Mutational analysis of a nanobody designed against a bacteriocin immunity protein

Target, a bacteriocin immunity protein from Actinomycetes: MNIEIEDFIDVLNEGLKKYLKQNNYSVDKSFYDQLEKKLHHELSRPFNEQLFTPTQLLNNYVQKNLNSTLRLTPFDLGEEFRSTLLRWGVAKAKFLDE

Starting nanobody, numbered sequentially rather than by an antibody scheme: DVQLVESGGGLVQAGGSLRLSCAASGFTFSNFFMYWGRQAPGKGREWVSGIDSSGGATAYASSVKGRFTISRDNAKNTLYLQMNNLKPEDTALYYCVKFPWNERTGLPVGPGSVYWGQGTQVTVSS

Predicted structure:
Amino acid sequence: MNIEIEDFIDVLNEGLKKYLKQNNYSVDKSFYDQLEKKLHHELSRPFNEQLFTPTQLLNNYVQKNLNSTLRLTPFDLGEEFRSTLLRWGVAKAKFLDE
Amino acid sequence: DVQLVESGGGLVQAGGSLRLSCAASGFTFSNFFMYWGRQAPGKGREWVSGIDSSGGATAYASSVKGRFTISRDNAKNTLYLQMNNLKPEDTALYYCVKFPWNERTGLPVGPGSVYWGQGTQVTVSS
């Protein structure tokens, strides 16, 4: 089963929106648009060239653009994100095995 | 050294059940996603199921959903696959698989390697 990068990014963004609202951060659409572009760019690179996990990319972006010390984990982003990350991992495992 | 040792395979009649185990060592088991994969004779490897580090989130291939249940015991460093209502098409060598991302820290583990065990044979007769 293949998981599209855009579907993965959508799940991540929804988890982040919920988390930021719960923690009293207010951001606009451009914040998410720029995040999506950065995630798509890095996650589209060959796996052996990726320096950061999806969670690290998110943390780096959030910390820099919200000037905060937030440290997000896959648990903070919700069960749907973790399930999608598992499916993403299946696709990446096949790539690494080769 | 990462080691993954599968067990619990065997010969079973269609409709039967088996429980596979995977003993893990050489890494902090509770920090990692774990997977079951399989390879049928003359076919490529396919994924079967995955589980997050806590056991709270799971995923299944459509061919096994509703029949197989993945679980883990982090205190025993052991991964399990309960297989019910087995079919001849489930005949395969079943592998325990470790993904390279440390879920707890979010950090990659070096250049990242997927580790596969030696496998345990499951043969389902009609």

All structures and effects on binding described here were computed, and none was measured.

1. The first variant combined G50T and S54R in CDR2 and was predicted to bind worse than its parent, the starting design. G50 had lain at the edge of target L86, and S54 had rested against target F75. The variant could not be placed reliably on the target, so its new contacts were unknown. Both mutations enlarged small side chains, making crowding a possible cause, and the arginine also brought positive charge to a loop that faced target R82.

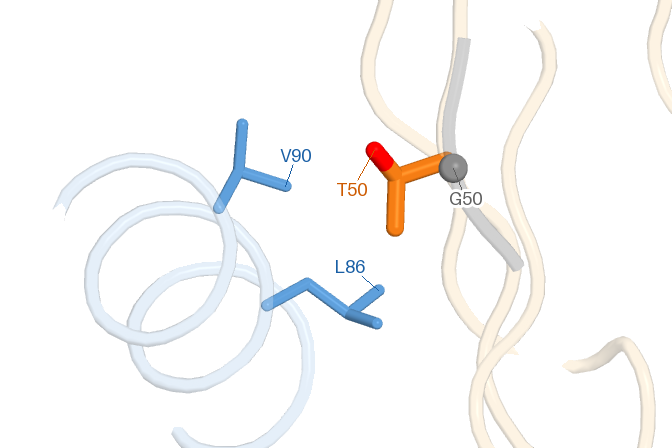
G50T is shown near target L86 and V90, with the old residue in gray, the new one in orange and target residues in blue. The close-ups each come from a single predicted structure, whose polar contacts are dashed; a bond that most other predictions lack is treated as absent in the text.

2. Y35W in CDR1 was paired with F99T in CDR3, and the predicted effect was negative. In the parent, Y35 had hydrogen-bonded to the backbone of target L86 and packed against L86 and V90, while F99 had covered target G89 and A93. Small helix residues such as glycine and alanine leave a flat surface on which a ring can lie. No dependable model of the new complex emerged, but tryptophan lacks the tyrosine hydroxyl and threonine offers little covering surface, so either mutation could have been responsible.

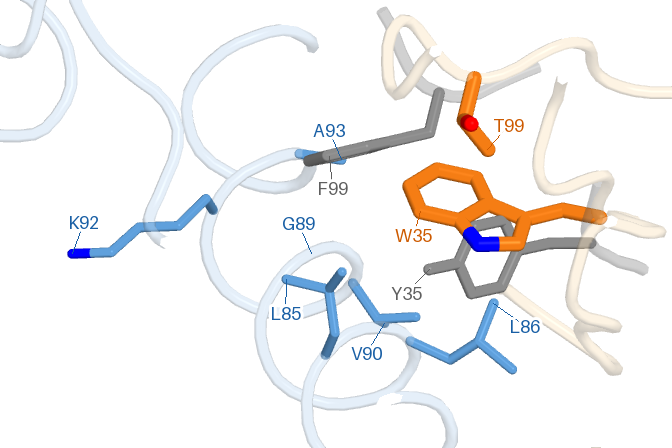
Y35W and F99T are shown with target L86, G89, V90 and A93.

3. With A57S in CDR2 and L107F in CDR3, predicted binding was weaker. A57 had sat against target R82, and L107 against target Q56. Serine added polarity at the first site and phenylalanine added a rigid ring at the second. The variant's orientation on the target was uncertain, and the contacts could not show which change mattered.

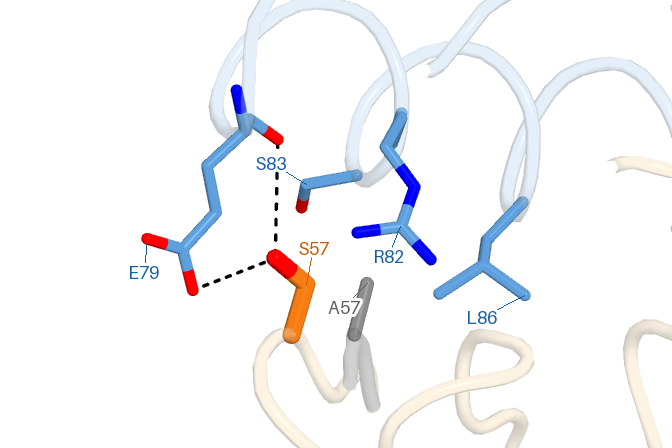
A57S is shown among target E79, R82, S83 and L86.

4. A variant carrying D52Q in CDR2 and L107Y in CDR3 underperformed the parent in silico. D52 had formed a salt bridge with target R82, which neutral glutamine cannot reproduce. Tyrosine again put a ring where leucine had met target Q56. Loss of the charge pair was a plausible cause, although the mutations were not separated and the complex was not modelled with confidence.

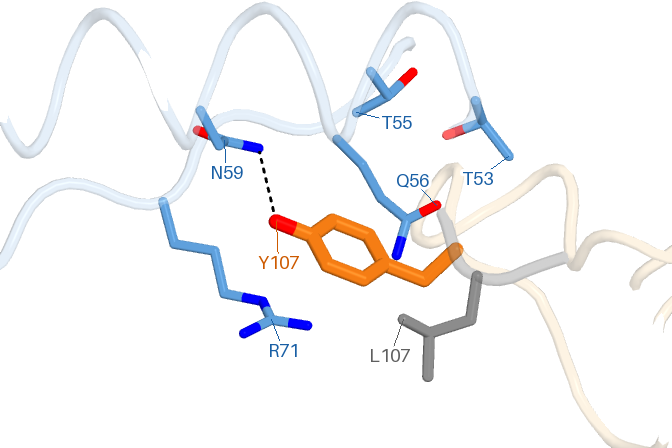
L107Y is shown near target T53, Q56 and R71.

5. The single CDR3 mutation R104P was predicted to be neutral, and the parent was retained. R104 had made no persistent contact with the target, so there may have been little to lose by removing it. Proline restricts the backbone, but the variant's placement was too uncertain to reveal how the loop responded.

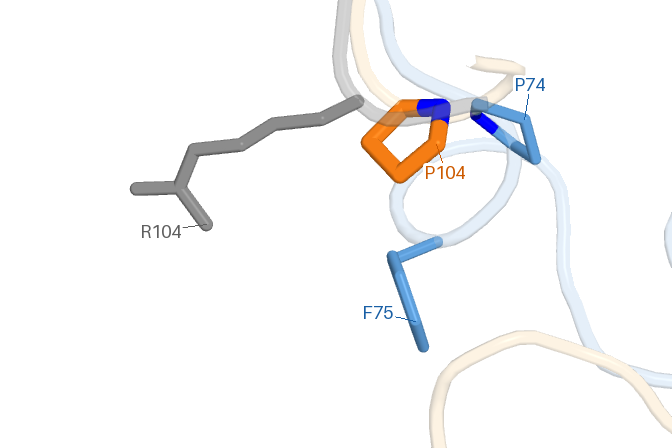
R104P is shown beside target P74 and F75.

6. Together, Y35P in CDR1, A57S in CDR2 and G112N in CDR3 were predicted to be deleterious. Proline removed the ring and hydroxyl with which Y35 had engaged target L86 and V90, and it fits poorly in a β-strand. A57 had touched target R82, whereas G112 had no lasting partner. The loss of Y35 seemed the likeliest explanation, though no reliable complex was available to support it.

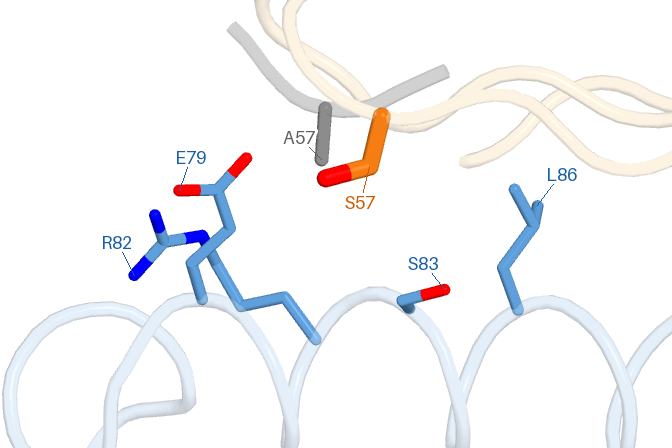
A57S is shown with target R82 and the nearby E79, S83 and L86.

7. P108Y and P111Q, both in CDR3, left predicted binding essentially unchanged and were not adopted. P108 had only grazed target L51, T53 and Q56, and the larger tyrosine settled against L51. Position 111 made no consistent contact as either proline or glutamine. The added packing thus brought no net predicted gain in this combination.

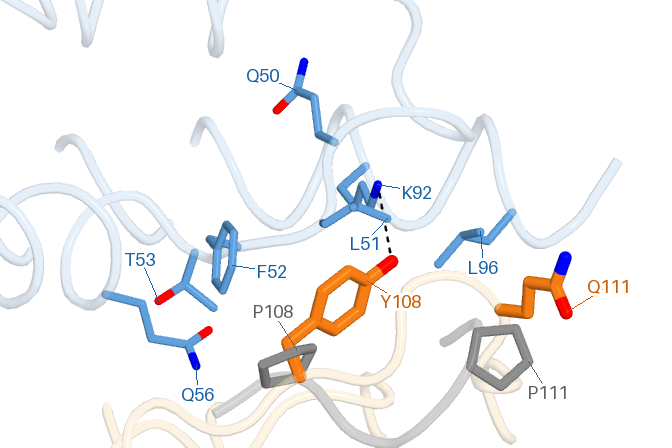
P108Y and P111Q are shown with target L51, T53, Q56, K92 and L96.

8. The next variant introduced F33L in CDR1 with L107I and V114N in CDR3, and its predicted binding was weaker. F33 had packed against target L85 and L86, L107 against target Q56, and V114 against target A93. The first two mutations changed shape while preserving hydrophobicity, whereas asparagine placed a polar amide at a nonpolar contact. That mismatch may have contributed, but the variant had no well-defined binding mode to examine.

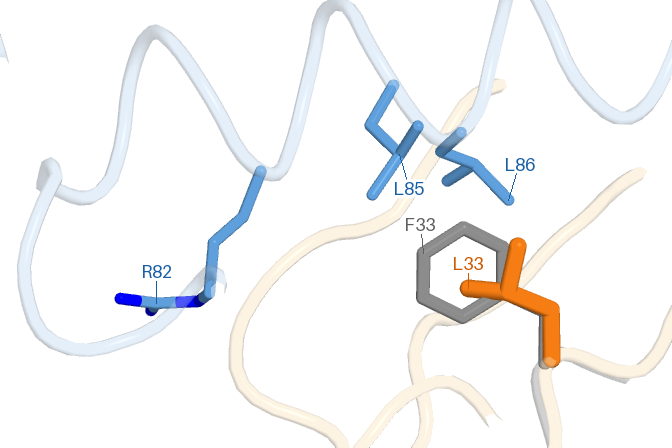
F33L is shown facing target R82, L85 and L86.

9. A59D in CDR2, combined with W101F in CDR3, was predicted to be beneficial, and this variant became the parent. A59 had scarcely reached target L86 and R87, but aspartate formed a salt bridge with R87. W101 had contacted target F47, T53, P54, L85 and W88, while the smaller phenylalanine lay against G89 and K92 instead. The new charge pair offered a simple explanation, although the repositioned ring could also have helped.

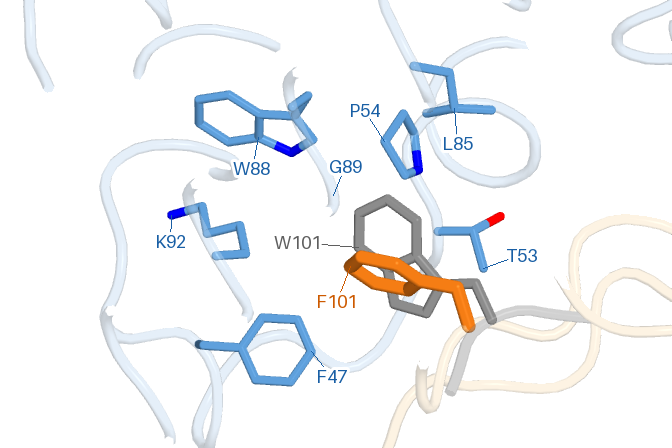
W101F is shown among target F47, T53, P54, L85, W88, G89 and K92.

10. F33I in CDR1, I51S in CDR2 and G112L in CDR3 were introduced together; the variant outperformed the parent in silico and replaced it. I33 kept the contacts with target L85 and L86, while positions 51 and 112 remained on the fringes of target L86 and L96, respectively. The differences appeared elsewhere. Binder Y35 lost its packing against target L86 but gained a hydrogen bond to the backbone of V90, binder F99 reached target W88, and binder R104 met target F75. This suggested a small reseating of the nanobody, for which no single mutation could be credited.

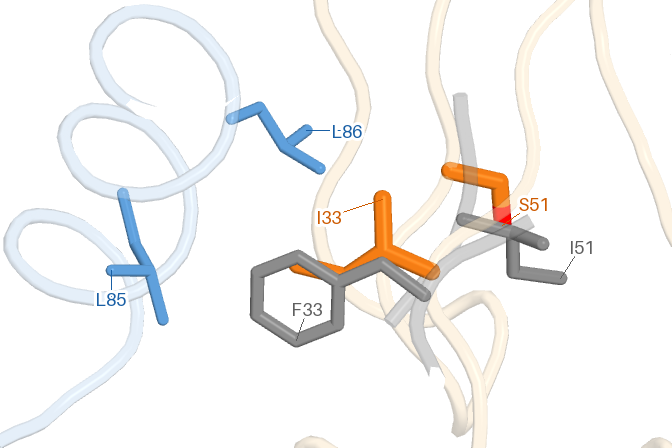
F33I and I51S are shown with target L85 and L86.

11. For G106K alone, in CDR3, the predicted effect was strongly negative. G106 had lain close to target T53 and Q56, and in the starting design its backbone had hydrogen-bonded to T53. Glycine permits close approach and backbone angles that other residues adopt with difficulty. Lysine may have crowded the site, distorted the loop or been repelled by the nearby target R71. With no trustworthy model of the variant complex, these remained inferences.

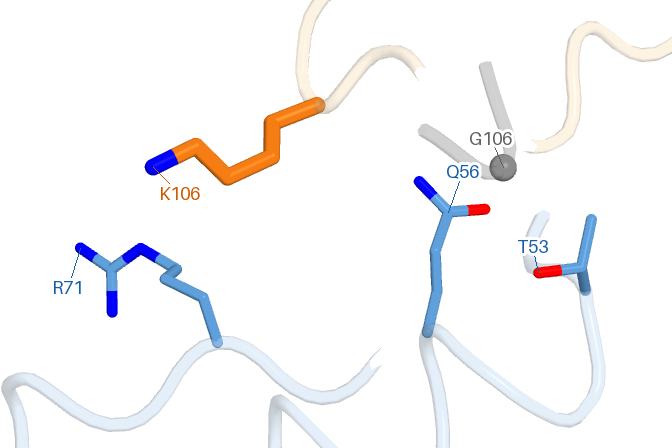
G106K is shown near target T53, Q56 and R71, with the variant superimposed on the parent's pose.

12. The pair I33V in CDR1 and R104N in CDR3 was predicted to bind worse. Valine, one carbon shorter than isoleucine, kept target L86 but no longer packed against L85. R104 had lain against target F75, whereas asparagine only brushed T73 and F75. Both mutations reduced nonpolar contact, and either could account for the result.

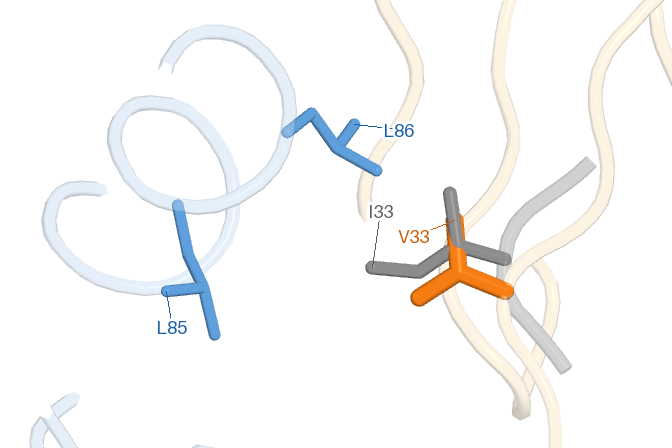
I33V is shown beside target L85 and L86.

13. L112S in CDR3 was predicted to be deleterious. Leucine had made only marginal contact with target L96, and serine made none that persisted. Binder G106 regained its backbone hydrogen bond to target T53, but framework W47 lost its packing against target A93 and K94. Because this mutation was tested alone, the result suggested that L112 helped position the nanobody despite its slight direct contact.

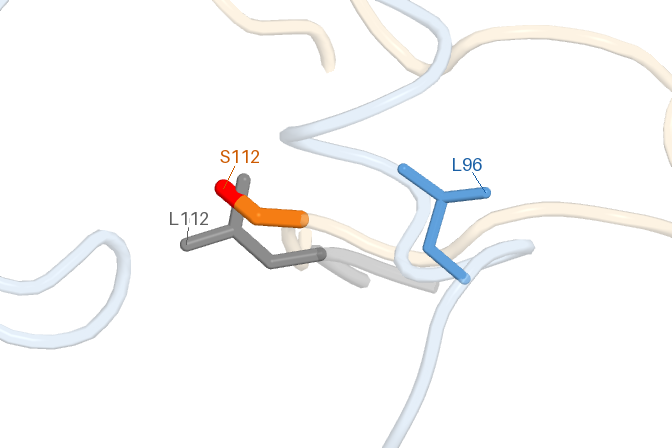
L112S is shown near target L96.

14. With the CDR3 mutation P108F, predicted binding was stronger, and the variant became the new parent. Proline had made no stable contact in the preceding parent, whereas phenylalanine packed against target T53, W88 and K92. A ring suits such a site because it can meet both the tryptophan and the hydrocarbon stem of the lysine. Binder I33 lost target L85, but binder Y35, A57 and D59 gained contacts with target L86, S83 and M1, respectively. The tyrosine of variant 7, accompanied by P111Q on a different parent, had met target L51 instead, so the benefit probably depended on where the ring landed.

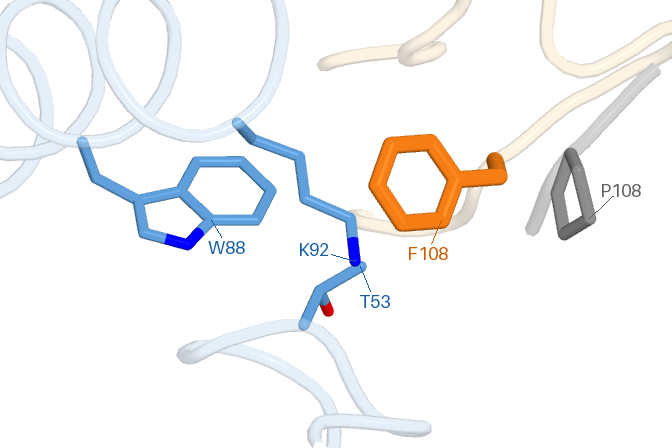
P108F is shown with target T53, W88 and K92.

15. S51L and A57D, both in CDR2, gave a variant that was predicted to bind far worse. Position 51 remained peripheral to target L86. A57 had packed against target R82 and S83, and aspartate exchanged this packing for a hydrogen bond to S83. Binder E103 gained a salt bridge with target R82, but binder Y35, S54 and F101 lost their packing against target M1, F75 and W88, respectively. The new polar interactions apparently did not compensate. Aspartate may have been too large or too close to target E79, or leucine may have disturbed the loop.

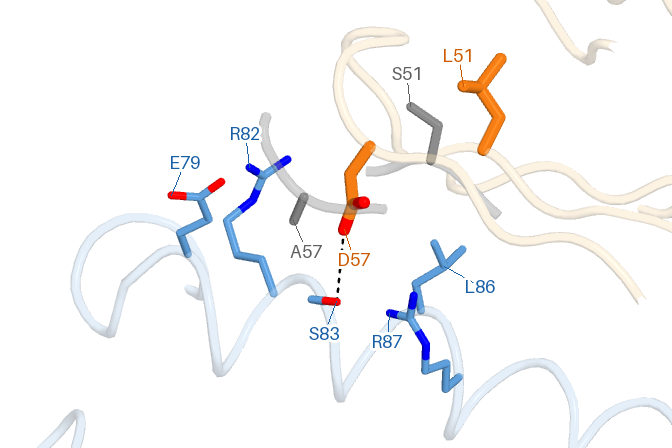
A57D and S51L are shown with target E79, R82, S83, L86 and R87.

16. When G56N in CDR2 was combined with R104P in CDR3, the predicted effect was positive, and both were carried forward. G56 had just reached target E79, and asparagine lightly touched E79 and R82. R104 had by now only skimmed target T73, whereas proline packed against target F75, which binder S54 no longer did. Proline rings pair well with aromatic faces and can stiffen a loop. R104P had been neutral in variant 5, however, so the gain may have required the intervening mutations or come from G56N.

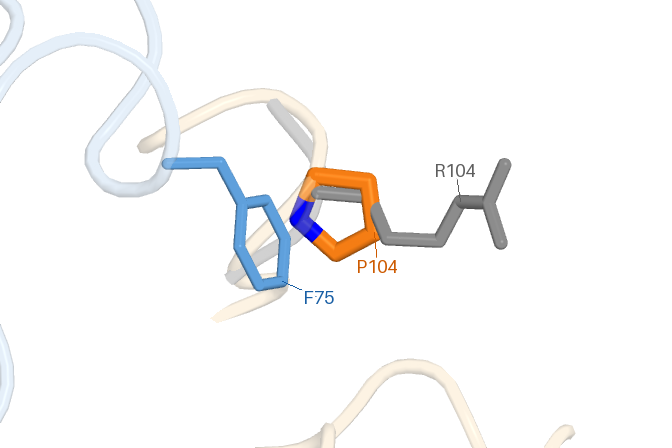
R104P is shown next to target F75.

17. A variant with D59A in CDR2 and F99S and F101W in CDR3 underperformed the parent in silico by a wide margin. D59 had contacted target M1, L86 and R87, with a salt bridge to R87. F99 had spanned target W88, G89, K92 and A93, and F101 had come to lie against target T53, P74, L85 and W88. The mutations reversed those of variant 9 and also removed a central aromatic ring. No credible complex was obtained, and the loss could not be divided among them.

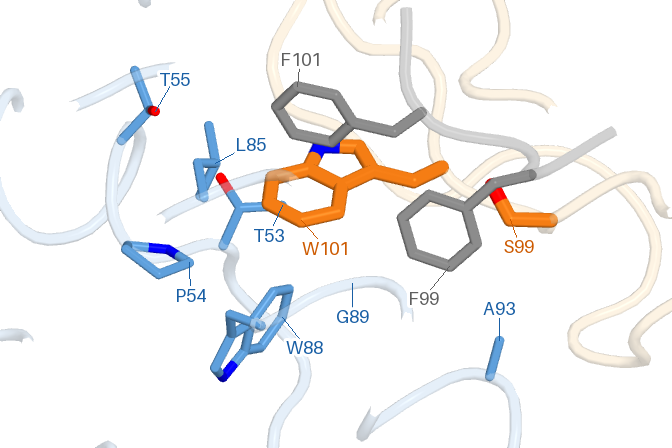
F101W and F99S are shown with target T53, P54, L85, W88, G89 and A93.

Variant 16 was the best design overall. It carried F33I, I51S, G56N, A59D, W101F, R104P, P108F and G112L, had a confidently modelled interface, and was predicted to bind far better than the starting nanobody.

Final sequence: DVQLVESGGGLVQAGGSLRLSCAASGFTFSNFIMYWGRQAPGKGREWVSGSDSSGNATDYASSVKGRFTISRDNAKNTLYLQMNNLKPEDTALYYCVKFPFNEPTGLFVGPLSVYWGQGTQVTVSS

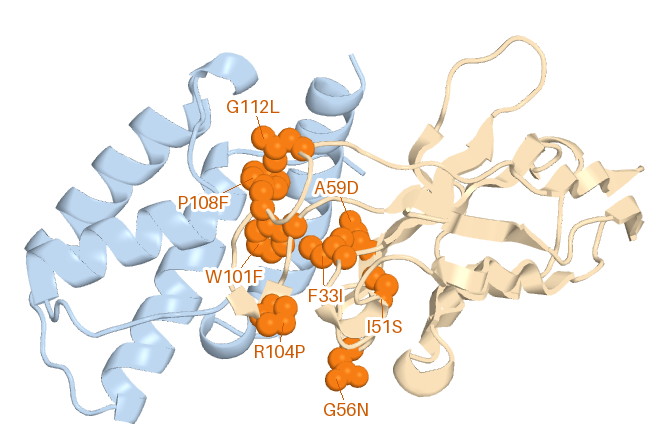
The final complex is shown with the target in pale blue, the nanobody in pale orange and the side chains that differ from the start as orange spheres.

The predictions favored a binder that covered the target helix from L85 to L96 with nonpolar and aromatic side chains. Binder Y35 supplied packing and hydrogen bonds to the backbone of target L86 and V90, while phenylalanines at binder positions 99, 101 and 108 gathered around target W88. Binder I33, W47 and V114 extended this surface, and leucine was preferred to serine at 112. Around it, the favored design paired binder D52 with target R82, binder D59 with target R87, and framework R45 and W116 with target D97. CDR3 also laid P104 against target F75 and L107 against target Q56, with glycine at 106 bringing the backbone up to target T53.

The clearest changes to avoid, each tested alone, were lysine at binder position 106 and serine at 112. Variants that replaced binder Y35, F99, A57 or L107, or removed the charge at 52 or 59, were also predicted to bind worse, although each carried other mutations that may have shared the cost.